Antibody substitutions at the surface of a Bacteroidales ABM domain protein

The target was an ABM domain-containing protein from Bacteroidales. Its modelled binding site was mainly helical, with adjoining strands and loops, and mixed charged side chains with hydrophobic patches.

Target sequence: MIVITRNMKVAKDFTNRVIEDLSHPSAVSKAEGFIRRDVLINRDAEDFDIIKMIIYWENKESLTKWHGSKEHQQGHIERHKQQKESGKEPINRKALNLTIEEYEVVYSLLAE

Starting antibody Fv: VH: EVQLVQSGAEVKKPGESLKISCKGSGYTFAYFYIGWVRQMPGKGLEWMGLIFAYDSTTEYSPSFQGQVTISADKSITTAYLQWSSLKASDTAMYYCARLNVYLEGNFDSWGQGTLVTVSS VL: DIVMTQTPLSSPVTLGQPASISCRSSQSLQVYIWLSLLSWLQQRPGQPPRLLIYEAANRASGVPDRFSGSGAGTDFTLKISRVEAEDVGVYYCMQTWTYPLTFGGGTKVEIK

All structures and outcomes came from computation, and none was measured experimentally. Numbering is sequential along each chain. Antibody residues are labelled heavy or light, and all others belong to the target.

1. The first round combined heavy F52E and light I33Y. Heavy Phe52 had rested against Glu61, Thr64 and Lys65, while light Ile33 lay among Arg17, Val18, Asp21, Gln83 and Ile91, its backbone hydrogen-bonded to Asp21 and Ile91. The pair was predicted to strongly disfavor binding relative to the start. No reliable pose emerged, but a carboxylate near Glu61 or a bulky ring in the isoleucine's niche could have been responsible.

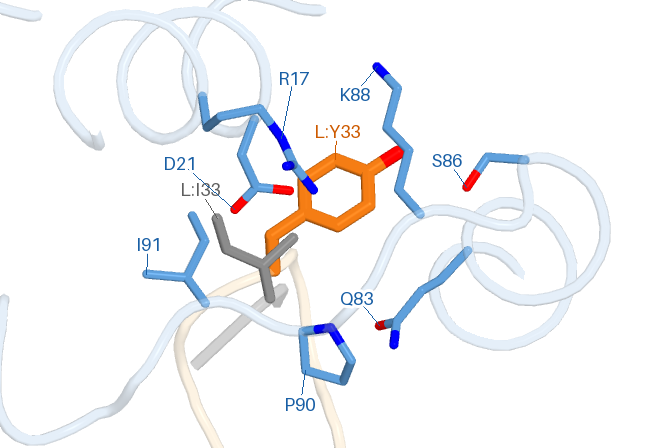
Light I33Y is shown with the old side chain gray, the new one orange, and target residues including Arg17, Asp21 and Ile91 blue. Throughout, dashed lines are the polar contacts of just the one model drawn; the text follows the consensus of the predictions, so the two can differ.

2. Heavy Y31M was paired with light Y99E. Heavy Tyr31 had touched Lys60 and Glu61 and bonded through its backbone to Thr64, while light Tyr99 contacted and hydrogen-bonded to Gly68 and Gln73. The variant was expected to bind far less strongly than the start. It could not be placed with confidence, and the loss of either ring may have mattered.

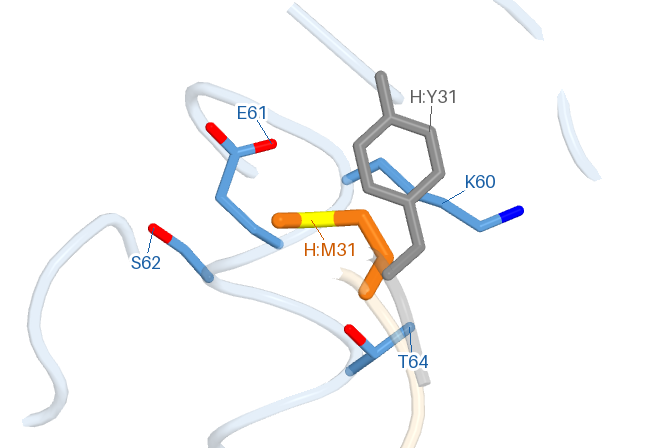
Heavy Y31M is overlaid on the earlier pose near target Lys60, Glu61 and Thr64.

3. Light T98I replaced a threonine that only grazed Gln73. Compared with the start, the variant bound tighter in the model and was carried forward. The isoleucine settled against Gln73, probably because its larger nonpolar surface could reach the glutamine's methylene groups.

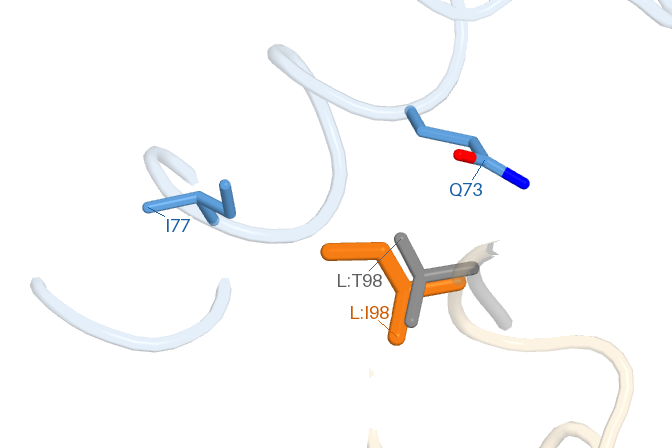
Light T98I is shown beside target Gln73 and Ile77.

4. Light Y99E was next made alone, removing the ring that lay against Gly68 and Gln73 and the hydroxyl bonded to the Gly68 backbone. Its predicted grip was far looser than that of the best design so far. No dependable pose resulted. Glutamate presumably replaced neither the ring's surface nor its hydrogen-bond donor, which could also account for round 2.

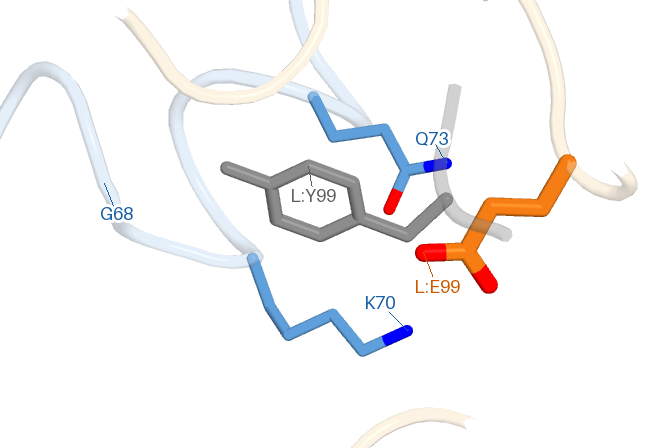
Light Y99E is shown with target Gly68, Lys70 and Gln73.

5. Light I33K and light N58D altered an isoleucine nestled against Arg17, Asp21 and Ile91 and an asparagine touching Arg93. Together they strongly disfavored predicted binding. The pose was uncertain. A lysine may have been costly to bury near Arg17, but its effect was not separated from the aspartate's.

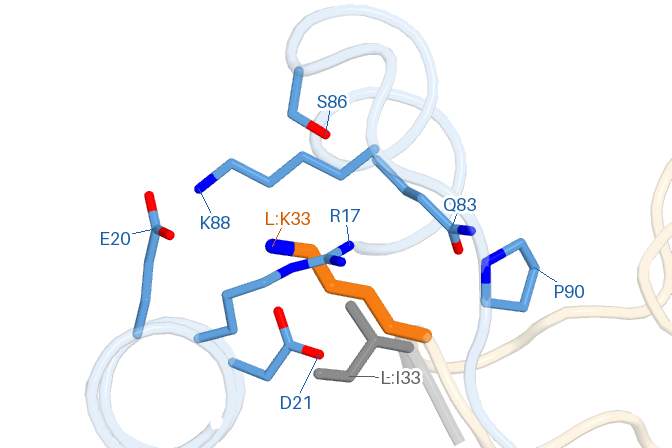
Light I33K is overlaid on the earlier pose near target Arg17, Asp21 and Gln83.

6. Light V31D put a charge where valine had contacted His76 and Arg79. The variant was predicted to bind much less strongly. Although the aspartate formed a salt bridge with Arg79, nearby light Ile33 lost its contact with Arg17 and its backbone bonds to Asp21 and Ile91. The ion pair apparently came at the expense of the loop's fit.

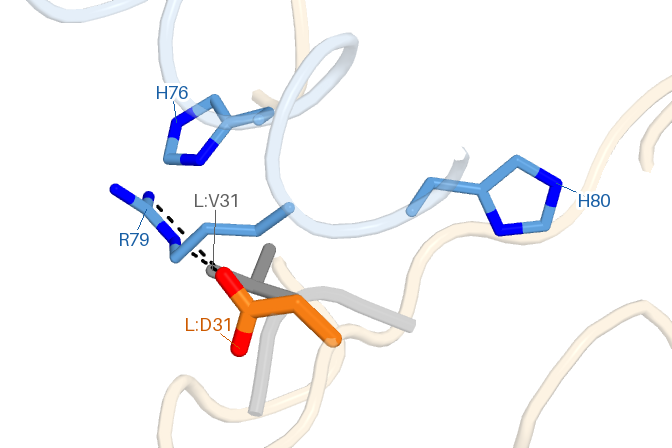
Light V31D is shown with target His76, Arg79 and His80.

7. Heavy E104N and light Y99I replaced the salt-bridge partner of Arg6 and the tyrosine spanning Gly68 and Gln73. Against the best design so far, computed binding was far weaker. Heavy Asn104 scarcely reached Arg6, and light Ile99 held Gln73 but not Gly68. Losing the charge pair and losing the ring plausibly both contributed.

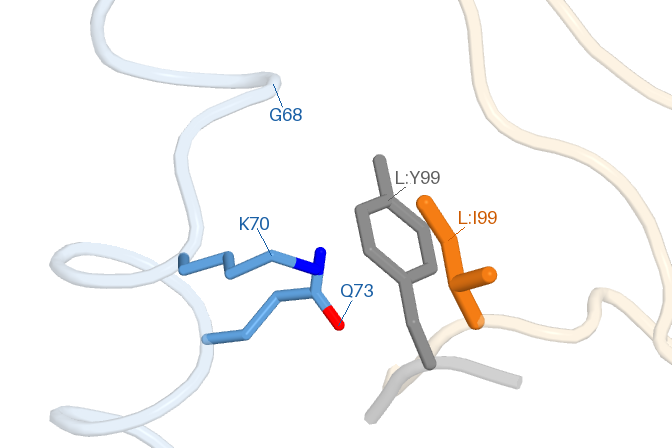
Light Y99I is shown with target Gly68, Lys70 and Gln73.

8. Light T96N and light Y99P changed a threonine that brushed His76 and, again, the tyrosine at Gly68 and Gln73. The variant's modelled grip was far looser than before. There was no trustworthy pose to interpret, though proline lacks both an aromatic ring and a backbone amide hydrogen, and may have distorted the loop.

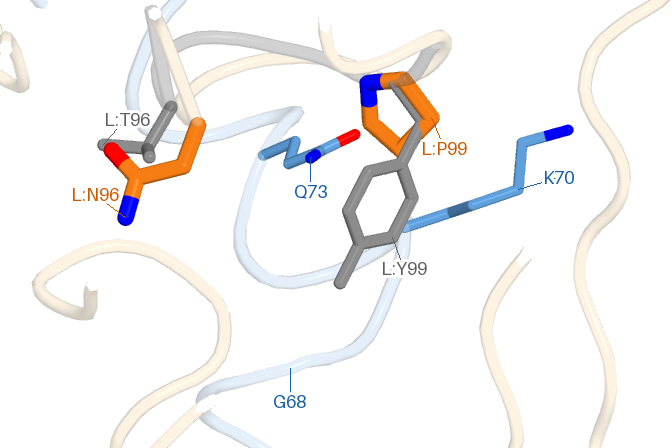
Light Y99P and T96N are overlaid on the earlier pose near target Gly68, Lys70 and Gln73.

9. Heavy Y102I was combined with heavy G105N. The tyrosine had touched Ile4 and hydrogen-bonded to Lys60 and Glu102, whereas the glycine had no consistent partner. The substitutions favored predicted binding, and both were kept. Heavy Ile102 lay against Ile4 and Glu102, and heavy Asn105 bonded to the His67 backbone. The added bond, a compact hydrophobic fit against the strands, or both may have outweighed the lost polar contacts.

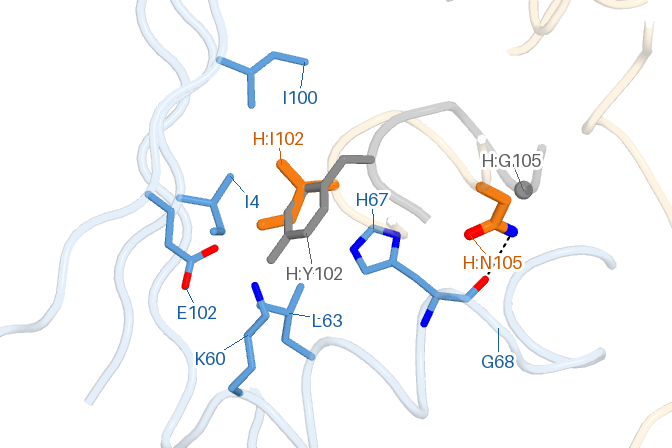
Heavy Y102I and G105N are shown with target residues including Ile4, His67 and Glu102.

10. Heavy E59W and light Y32G replaced a glutamate paired with Lys70 and a tyrosine touching Asp21, Leu22, His24 and Arg79. The variant was expected to bind more strongly and became the best design so far. Heavy Trp59 leaned on Lys70 and hydrogen-bonded to the Gly68 backbone. Light Gly32 made little contact, but light Ile33 gained Gln83 and Glu89. The indole may have suited the lysine's aliphatic stem, and the glycine may have let its loop settle, although neither was tested alone.

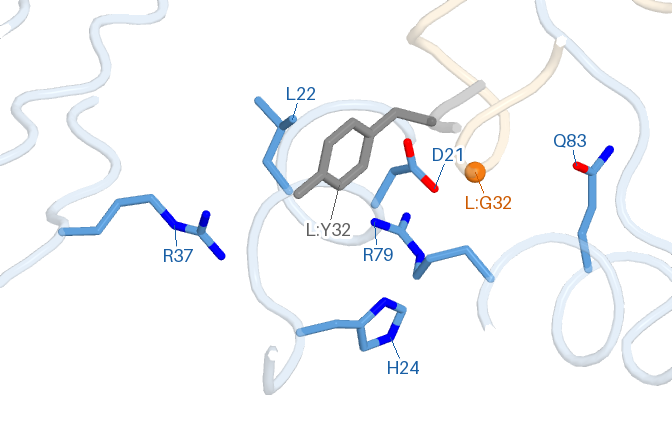
Light Y32G is shown with target residues including Asp21, Leu22, His24 and Arg79.

11. Light W34L was paired with light S36E. The tryptophan had sat among Met8, Val10, Val18, Ile91, Arg93 and Leu96, while the serine merely skimmed Arg93. Relative to the best design so far, predicted binding was weaker. The leucine retained Val18 and Leu96 but did not reach Met8, Val10 or Ile91, and the glutamate only grazed Pro90. An underfilled hydrophobic pocket seemed likely, though the added charge could have contributed.

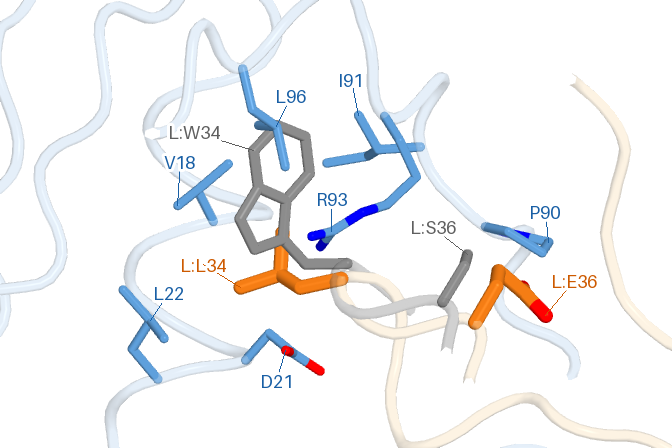
Light W34L and S36E are shown with target residues including Val18, Pro90, Arg93 and Leu96.

12. Heavy Y33V and light E55Y replaced a tyrosine covering Thr64 and Gly68 and a glutamate bridging Arg6 and Arg93. The computed grip was looser than before. Heavy Val33 hardly reached Thr64, and light Tyr55 exchanged both salt bridges for contact with Leu98 and Ile100. That new nonpolar contact apparently could not offset the combined losses.

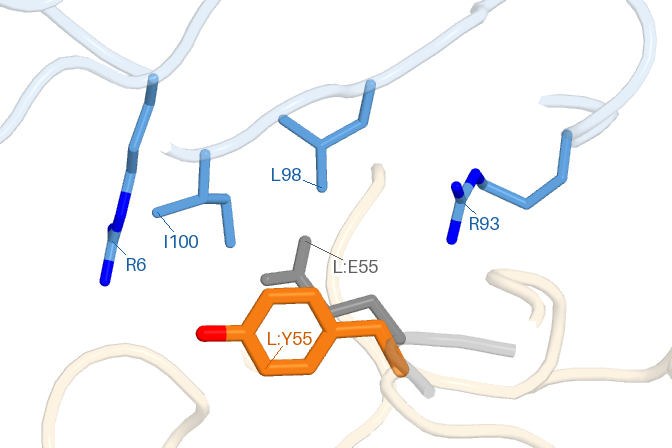
Light E55Y is shown with target Arg6, Arg93, Leu98 and Ile100.

13. Light I98T and light Y99P changed two neighbors that both rested on Gln73. The pair was predicted to strongly disfavor binding. Neither new residue made much contact, and the pose shifted. Since this undid round 3 and removed the tyrosine examined in round 4, both substitutions probably played a part.

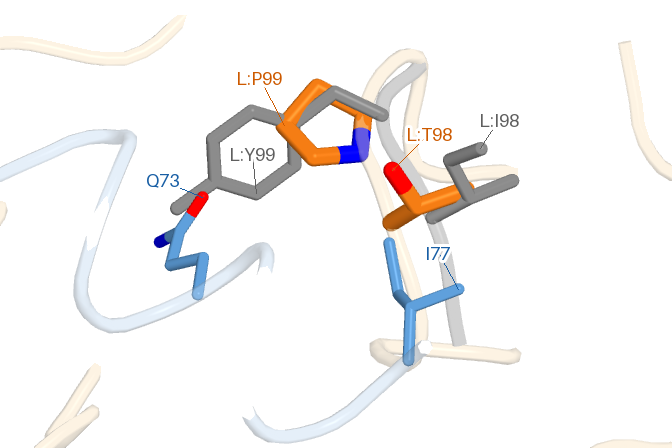
Light Y99P and I98T are shown near target Gln73 and Ile77, with the old binder overlaid on the new pose.

14. Light W97L replaced a tryptophan lying across His76 and Ile77. The variant was predicted to bind far less strongly. Leucine kept the contact and backbone bond with His76 but lost Ile77, and heavy Glu104 lost its salt bridge to Arg6. The broad indole may therefore have steadied the wider interface.

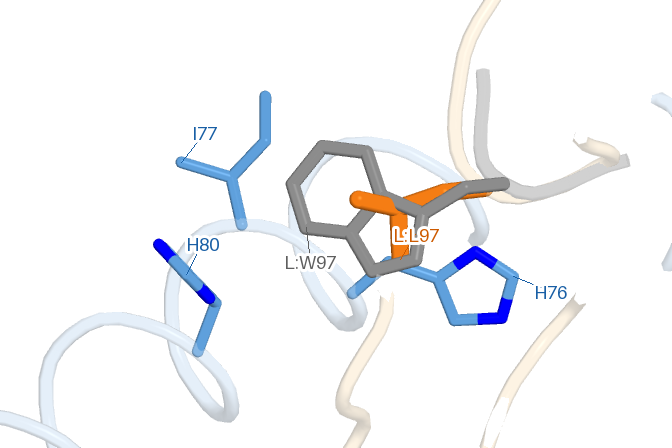
Light W97L is shown with target His76, Ile77 and His80.

The best design overall came from round 10 and was predicted to bind far better than the start. It carried heavy E59W, Y102I and G105N with light Y32G and T98I.

Final sequence: VH: EVQLVQSGAEVKKPGESLKISCKGSGYTFAYFYIGWVRQMPGKGLEWMGLIFAYDSTTWYSPSFQGQVTISADKSITTAYLQWSSLKASDTAMYYCARLNVILENNFDSWGQGTLVTVSS VL: DIVMTQTPLSSPVTLGQPASISCRSSQSLQVGIWLSLLSWLQQRPGQPPRLLIYEAANRASGVPDRFSGSGAGTDFTLKISRVEAEDVGVYYCMQTWIYPLTFGGGTKVEIK

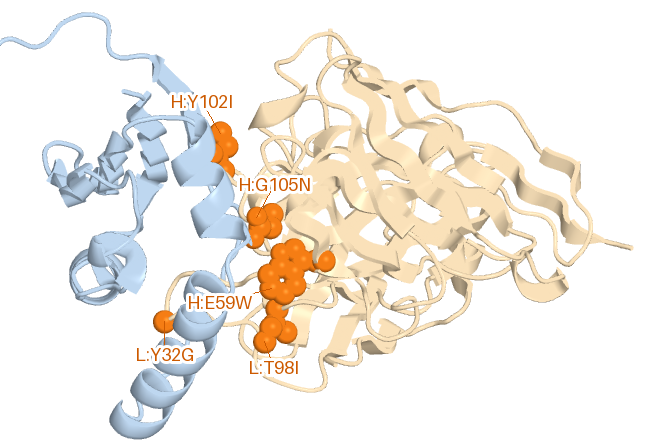
The final complex is shown with the target pale blue, the binder pale orange, and side chains that differ from the start as orange spheres.

Along the target's surface from Thr64 to Ile77, the predictions favored broad aromatic side chains, most clearly light Trp97 and Tyr99, with nonpolar light Ile98 between them. Paired substitutions gave less direct support for rings at heavy 33 and 59, a compact hydrophobe at heavy 102 and a hydrogen-bonding amide at heavy 105. They likewise pointed to flexible light Gly32 beside hydrophobic light Ile33 and Trp34, and to acidic heavy Glu104 and light Glu55 facing the target's arginines. The predictions argued against shrinking light Trp97, replacing light Tyr99, or putting aspartate at light 31, even where it offered a new salt bridge.